# Tuning a minibinder against a Holliday junction resolvase

The target was a Holliday junction resolvase, an enzyme that cuts the four-way DNA junctions formed during recombination. The binding site lay across helices and loops near its C-terminus and took in a charged helical patch from earlier in the chain.

Target sequence: MNGSIYERELANLLSGKASNIEKFSKKLPPDANRDLKSLLESPFYVTRAAGSLGADLIAVRHDVSLIIEVKSSQHDVIHFAESSGKRQEQADRLIEKCRLSGLFITYAYRLKNAPGDSWRLFSMPGDPLGRMKYVYNILPRADETKKGSYMLKWEKGLPLSKFIGYMNFKIE

Starting minibinder, 66 residues long: NISSLSESEKQELFVKLFEKLFDKARELKRKKSTSGAAIRELRKIAEALRNVGVDVDLDEIIAELQ

Every verdict on binding here came from a prediction, and the structures too were computed rather than measured.

In the starting model, the binder's first helix supplied most of the interface. Its Phe14, Phe18 and Phe22 lay along a largely hydrophobic surface that included the target's Tyr134, Ile138, Tyr166 and Phe169, with polar contacts at either end. A binder loop and the third helix met the target's tail at Lys170 and Ile171. Each mutant carried one substitution and was compared with the parent sequence, meaning the best design up to that point.

## Beside the target's tail

Leu58Val, in the binder's third helix, was predicted to leave binding about the same. Neither leucine nor the smaller valine made lasting contact with the target. The binder's Glu60 came away from target Lys170 at no apparent cost, and the substitution was not kept.

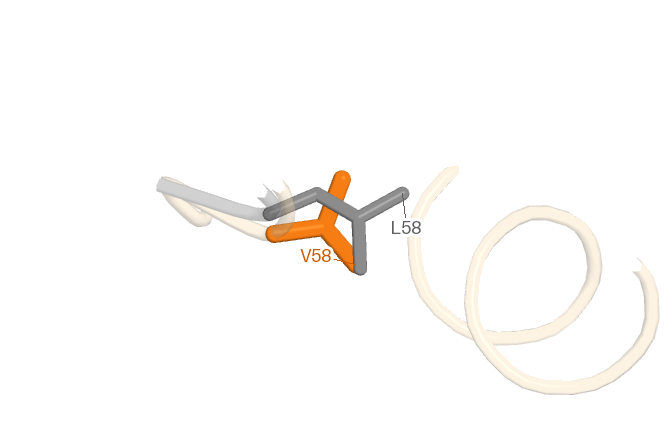
Leu58Val with the old binder laid onto the new pose, the old side chain in gray and the new in orange; target residues, blue in other close-ups, are too distant to be drawn. Throughout, dashed lines are the polar contacts of just the one model drawn; a bond that most other predictions lack is treated as absent in the text.

Val56Ile, in the binder loop before that helix, was predicted to be harmless but brought no gain. Both side chains rested against the target's Ile171, so the extra carbon apparently found nothing new to do. The parent sequence kept its valine.

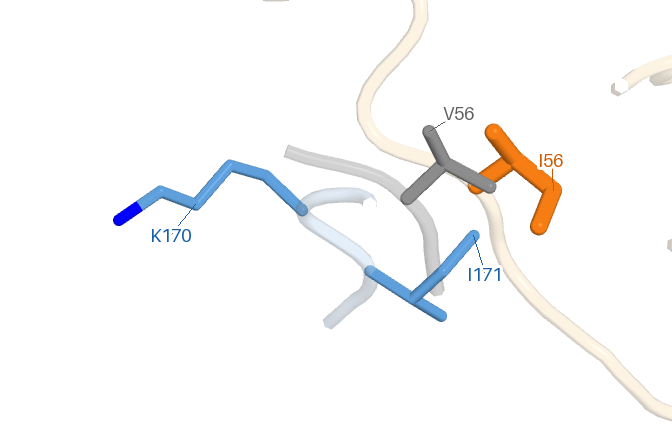
Val56Ile beside the target's Lys170 and Ile171.

## The aromatic face of the first helix

The binder substitution Phe22Leu was predicted to weaken binding severely. Phenylalanine had lain against the target's Gly165, Tyr166 and Phe169, whereas the leucine mutant could not be placed reliably on the target. Glycine leaves an open patch on a helix, and a broad ring may cover that patch and reach the neighboring aromatics better than a branched side chain can. Phe22 stayed.

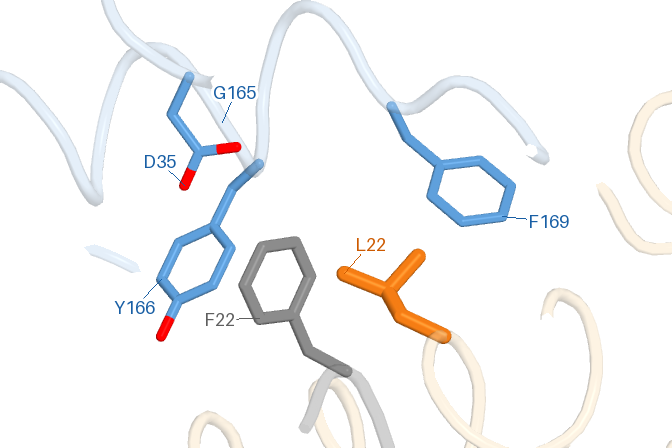
Phe22Leu with target residues Asp35, Gly165, Tyr166 and Phe169.

Two turns earlier on the same helix, Phe14His was predicted to destabilize the complex. The original ring had leaned on the target's Asn137 and Ile138, and with histidine the binding arrangement became uncertain. A smaller, more polar ring was probably a poorer partner for the isoleucine. The mutant was dropped.

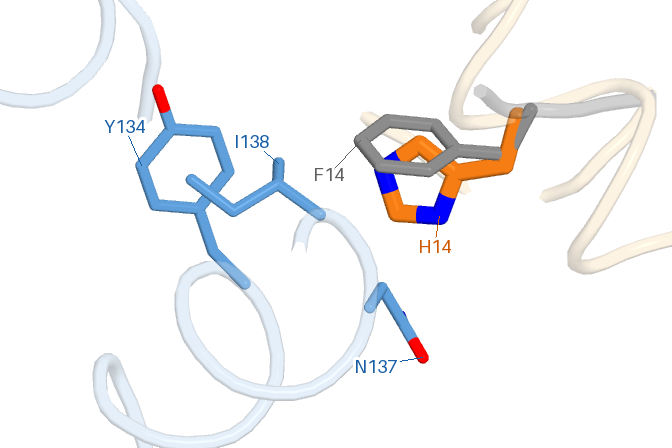
Phe14His, with the mutant laid onto the earlier design's pose, near target Tyr134, Asn137 and Ile138.

## The loop at the target's C-terminus

Asp55Met, in the binder loop, made no appreciable difference to predicted binding. Aspartate had only grazed the target's Ile171 and Glu172, while methionine formed a hydrogen bond with Glu172. That bond joined backbone to backbone and did not use the new side chain. It brought no evident benefit, and Asp55 remained.

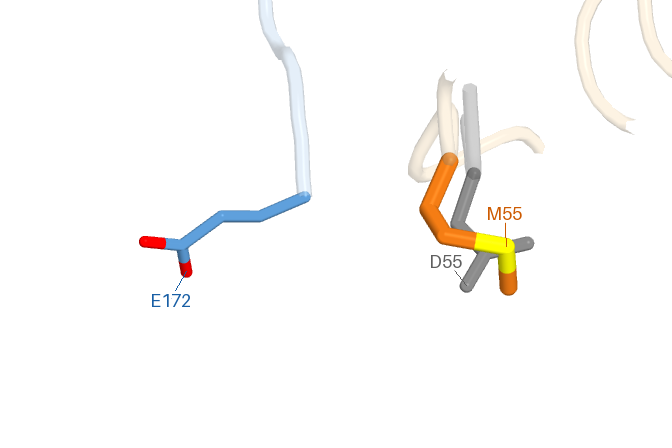
Asp55Met next to the target's Glu172.

## Between the target's tyrosines

Phe18His, in the middle of the binder's first helix, was predicted to strengthen binding. Phenylalanine had touched the target's Tyr134, Ile138, Tyr166, Phe169 and Ile171. Histidine gave up Phe169 and Ile171, kept the rest and added a hydrogen bond to Tyr134. Elsewhere, binder Leu21 met target Ile171, and binder Glu60 left target Lys170.

Tyrosine offers both a flat ring and a hydroxyl group, and histidine can complement both, which may explain the gain. This mutant became the parent sequence.

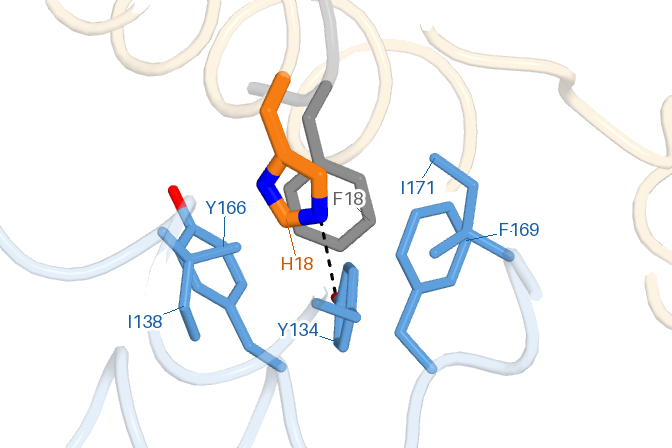
Phe18His among target residues Tyr134, Ile138, Tyr166, Phe169 and Ile171.

At the same position, His18Leu was predicted to be very harmful. Leucine's side chain cannot hydrogen-bond to target Tyr134, and no dependable model of the complex emerged. The missing bond is unlikely to be the whole explanation, since phenylalanine had also lacked it and still settled into the site. The position seemed to call for a flat ring, with polarity as a bonus, and His18 was retained.

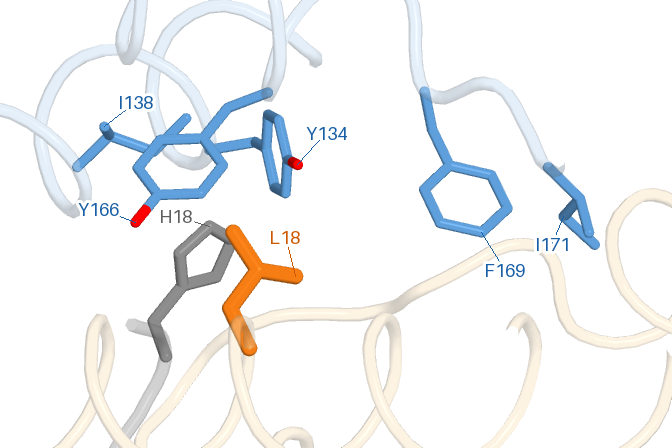
His18Leu with the target's Tyr134, Ile138, Tyr166, Phe169 and Ile171.

## The third helix and the target's Phe169

Ile61Val, in the binder's third helix, was predicted to stabilize the complex. Valine touched the target's Phe169 just as isoleucine had, while target Lys170 switched partners from binder Glu64 to Glu60. Removing a carbon may have let the helix sit more comfortably against the tail, though the contacts gave no clear reason for the gain. Val61 joined His18 in the parent sequence.

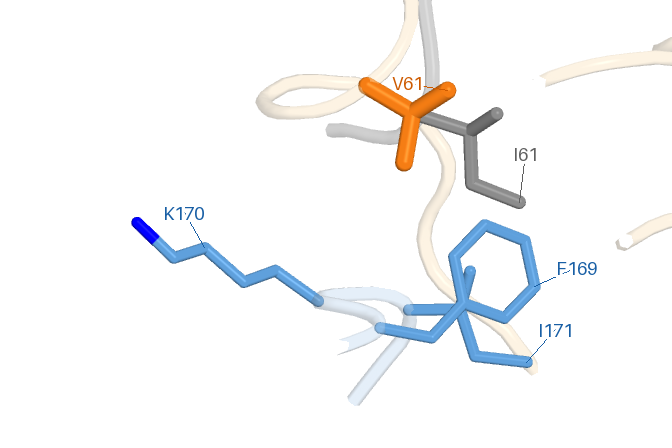
Ile61Val near the target's Phe169, Lys170 and Ile171.

## Around the target's Asn137

Back on the binder's first helix, Phe14Thr was predicted to weaken binding sharply. In the parent sequence, Phe14 had spanned the target's Tyr134, Asn137 and Ile138, but threonine reached only Asn137. Binder His18 also turned to Asn137, losing its hydrogen bond and its contacts with target Tyr134 and Tyr166. Binder Val15 met target Pro140, and binder Glu12 came near the like-charged target Asp143.

Together with the histidine result at position 14, this suggested that a large hydrophobic ring there helped seat the whole helix. The substitution was rejected.

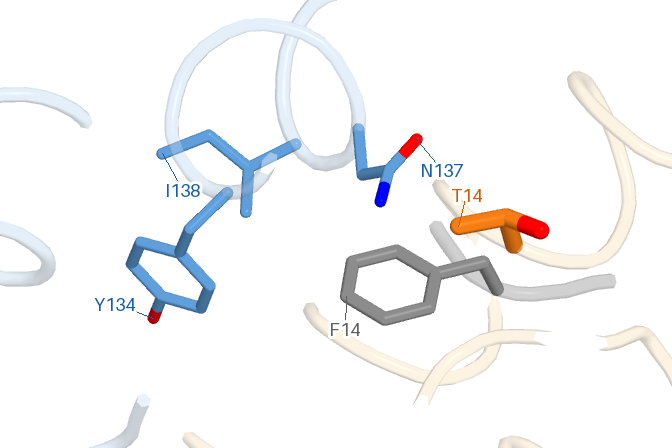
Phe14Thr facing target residues Tyr134, Asn137 and Ile138.

One turn earlier, Gln11Trp was predicted to destabilize the complex greatly. Glutamine had hydrogen-bonded to the backbone of the target's Asn137 and Leu139 and rested against Arg141. The tryptophan mutant had no trustworthy docked position. An amide can both donate and accept hydrogen bonds, which suits exposed backbone, and a bulky ring that can only donate was probably unable to take its place. It was not carried forward.

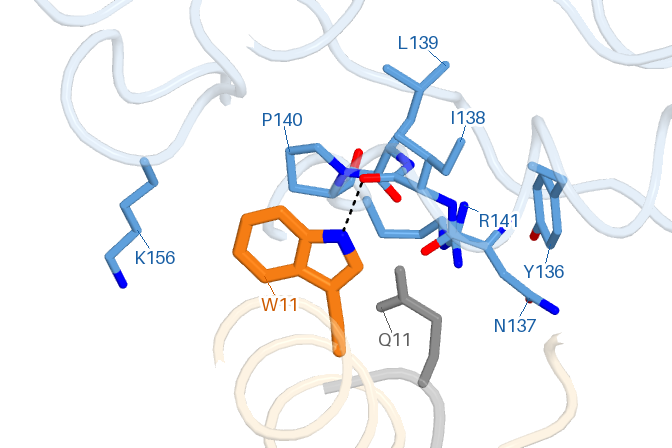
Gln11Trp with the target stretch from Tyr136 to Arg141, along with Lys156.

Val15Met, also on the first helix, was predicted to be helpful. The short valine had only brushed the target's Asn137 and Ile138, whereas methionine settled against Ile138 and Pro140. Its longer, flexible side chain seemed to bridge a gap to this nonpolar surface, and methionine generally suits a helix better than valine does. Although binder Val61 lost touch with target Phe169, Met15 entered the parent sequence.

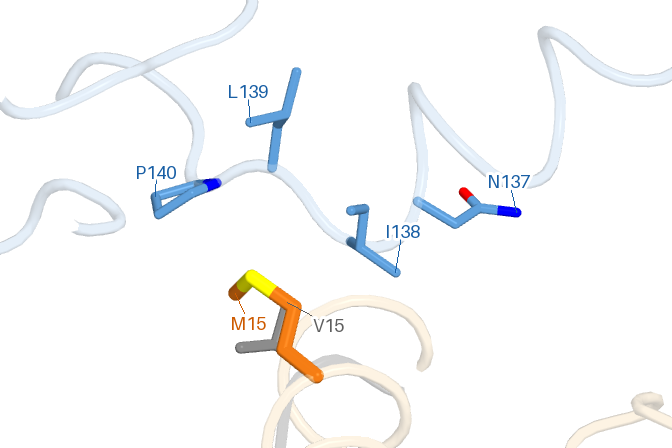
Val15Met alongside the target's Asn137, Ile138, Leu139 and Pro140.

The binder substitution Gln11Asn was predicted to strengthen binding. Asparagine preserved the hydrogen bonds to the backbone of target Asn137 and Leu139 and the contact with Arg141, though it no longer pressed against Asn137. Binder Met15 now reached target Leu139 and binder Val54 met target Tyr134, while binder Phe14 slipped off target Ile138.

Unlike tryptophan, asparagine kept the amide, and its shorter reach may have drawn the helix into a closer fit. The parent sequence took on Asn11.

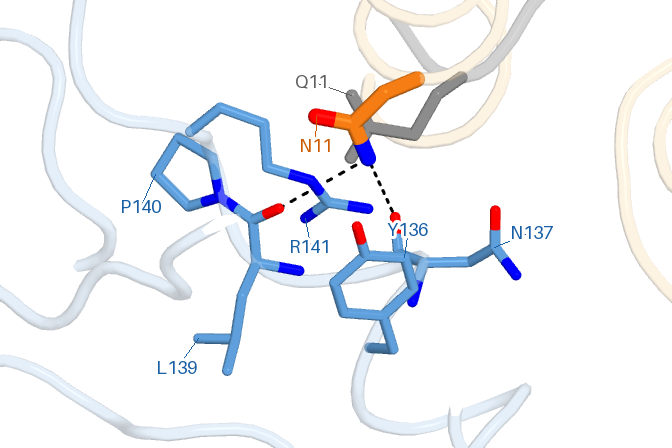
Gln11Asn with target residues Tyr136, Asn137, Leu139, Pro140 and Arg141.

## The rim of the interface and beyond

The loop substitution Val56Ile came up again, and in this parent sequence it was predicted to weaken binding. Valine had sat against the target's Ile171, but isoleucine left it and merely skimmed target Tyr134. The neighboring binder residue, Asp57, also lost its backbone hydrogen bond with Ile171.

The same change had been harmless in the starting design, so the intervening substitutions may have left the loop less room for extra bulk. Val56 stayed.

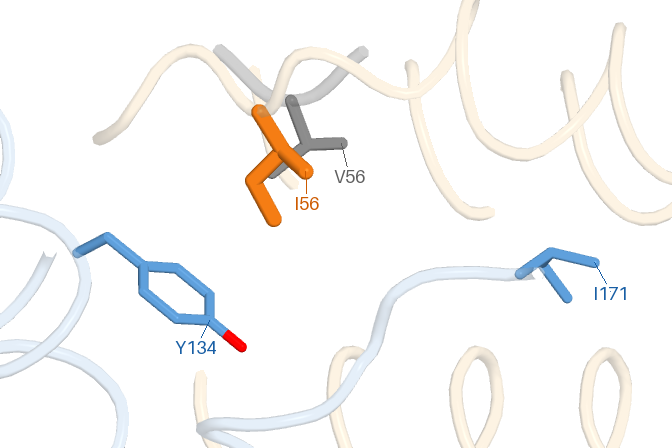
Val56Ile with the target's Tyr134 and Ile171.

Thr34Ile, in the loop after the binder's first helix, was predicted to be severely harmful. Neither residue had a persistent partner on the target. Even so, binder Asn11 lost its hydrogen bonds to target Asn137 and Leu139 and its contact with Arg141, while binder Phe14 regained target Ile138. Removing threonine's hydroxyl might have altered the binder's own fold, but no local contact explained the result. The mutant was discarded.

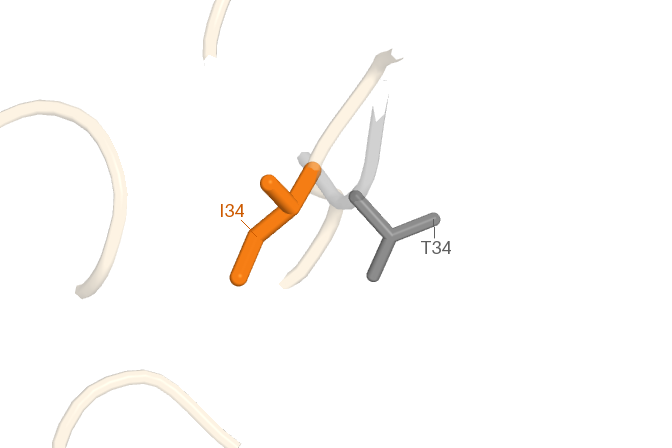
Thr34Ile, with no target residue near enough to be drawn.

On the binder's third helix, Glu60Lys was predicted to destabilize the complex. Glutamate had lain against the target's Lys170, while lysine made only glancing contact with Lys170 and Glu172. Reversing the charge beside a target lysine was a plausible cause, although the original pair had not formed a salt bridge. Here too, binder Asn11 lost its hold on target Asn137, Leu139 and Arg141 as Phe14 returned to target Ile138. Glu60 was kept.

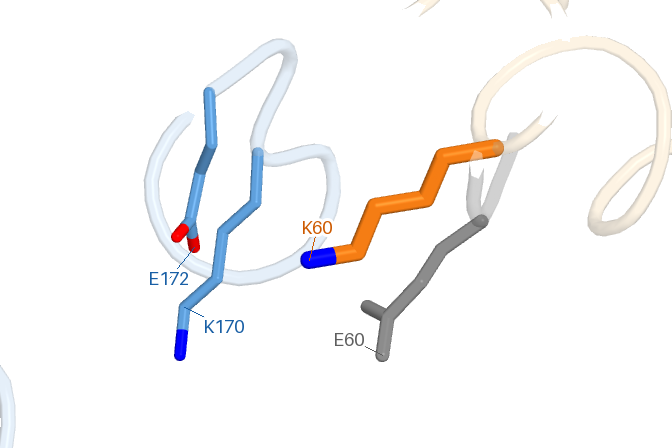
Glu60Lys near the target's Lys170 and Glu172.

Glu7Asp, near the start of the binder's first helix, was predicted to weaken binding greatly. Neither acid engaged the target steadily. Farther away, binder Leu21 parted from target Phe169 and binder Asp57 lost its backbone bond to target Ile171, while binder Phe14 picked up target Ile138. Aspartate is generally less favorable within a helix, but the contacts did not account for so large an effect. The parent sequence was left unchanged.

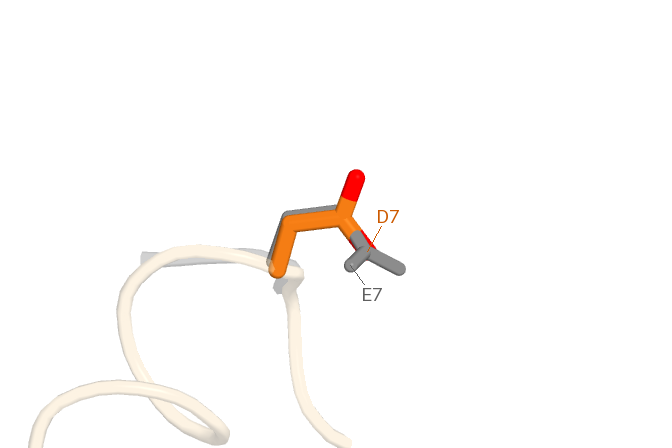
Glu7Asp, with no target residue close enough to appear.

## The whole interface

The best design combined Gln11Asn, Val15Met, Phe18His and Ile61Val, and it was predicted to bind far more strongly than the starting minibinder. Its interface was modelled with confidence, and binder Val61 was once again touching target Phe169.

Final sequence: NISSLSESEKNELFMKLHEKLFDKARELKRKKSTSGAAIRELRKIAEALRNVGVDVDLDEVIAELQ

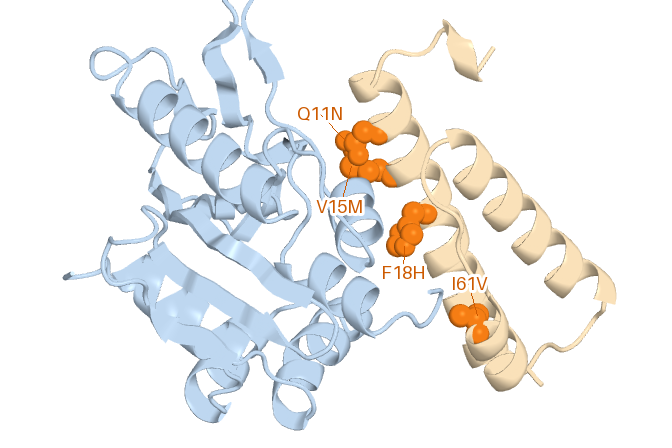
The final complex, with the target in pale blue, the binder in pale orange and the side chains that differ from the start as orange spheres.

## What this target wants from a binder

The predictions favored an interface carried by binder positions 11, 14, 15, 18 and 22, along one face of the first helix. Position 11 did best with a short amide that could hydrogen-bond to the backbone of target Asn137 and Leu139. Position 15 benefited from a flexible hydrophobic side chain long enough to reach target Pro140. Phenylalanine was preferred at 14 and 22, and position 18 favored a ring, ideally a histidine bonding to target Tyr134.

Along the target's tail, the models favored compact valines at binder positions 56 and 61, and glutamate over lysine at 60. They also placed salt bridges from binder Glu19 to target Lys162, and from binder Arg26 and Arg30 to the acidic patch of target Asp31 and Asp35, though no mutant tested these.

The predictions argued against smaller or more polar residues at 14, leucine in place of the rings at 18 and 22, tryptophan at 11 and a positive charge facing target Lys170. They also favored leaving binder Glu7 and Thr34 alone, even though neither had a steady partner on the target.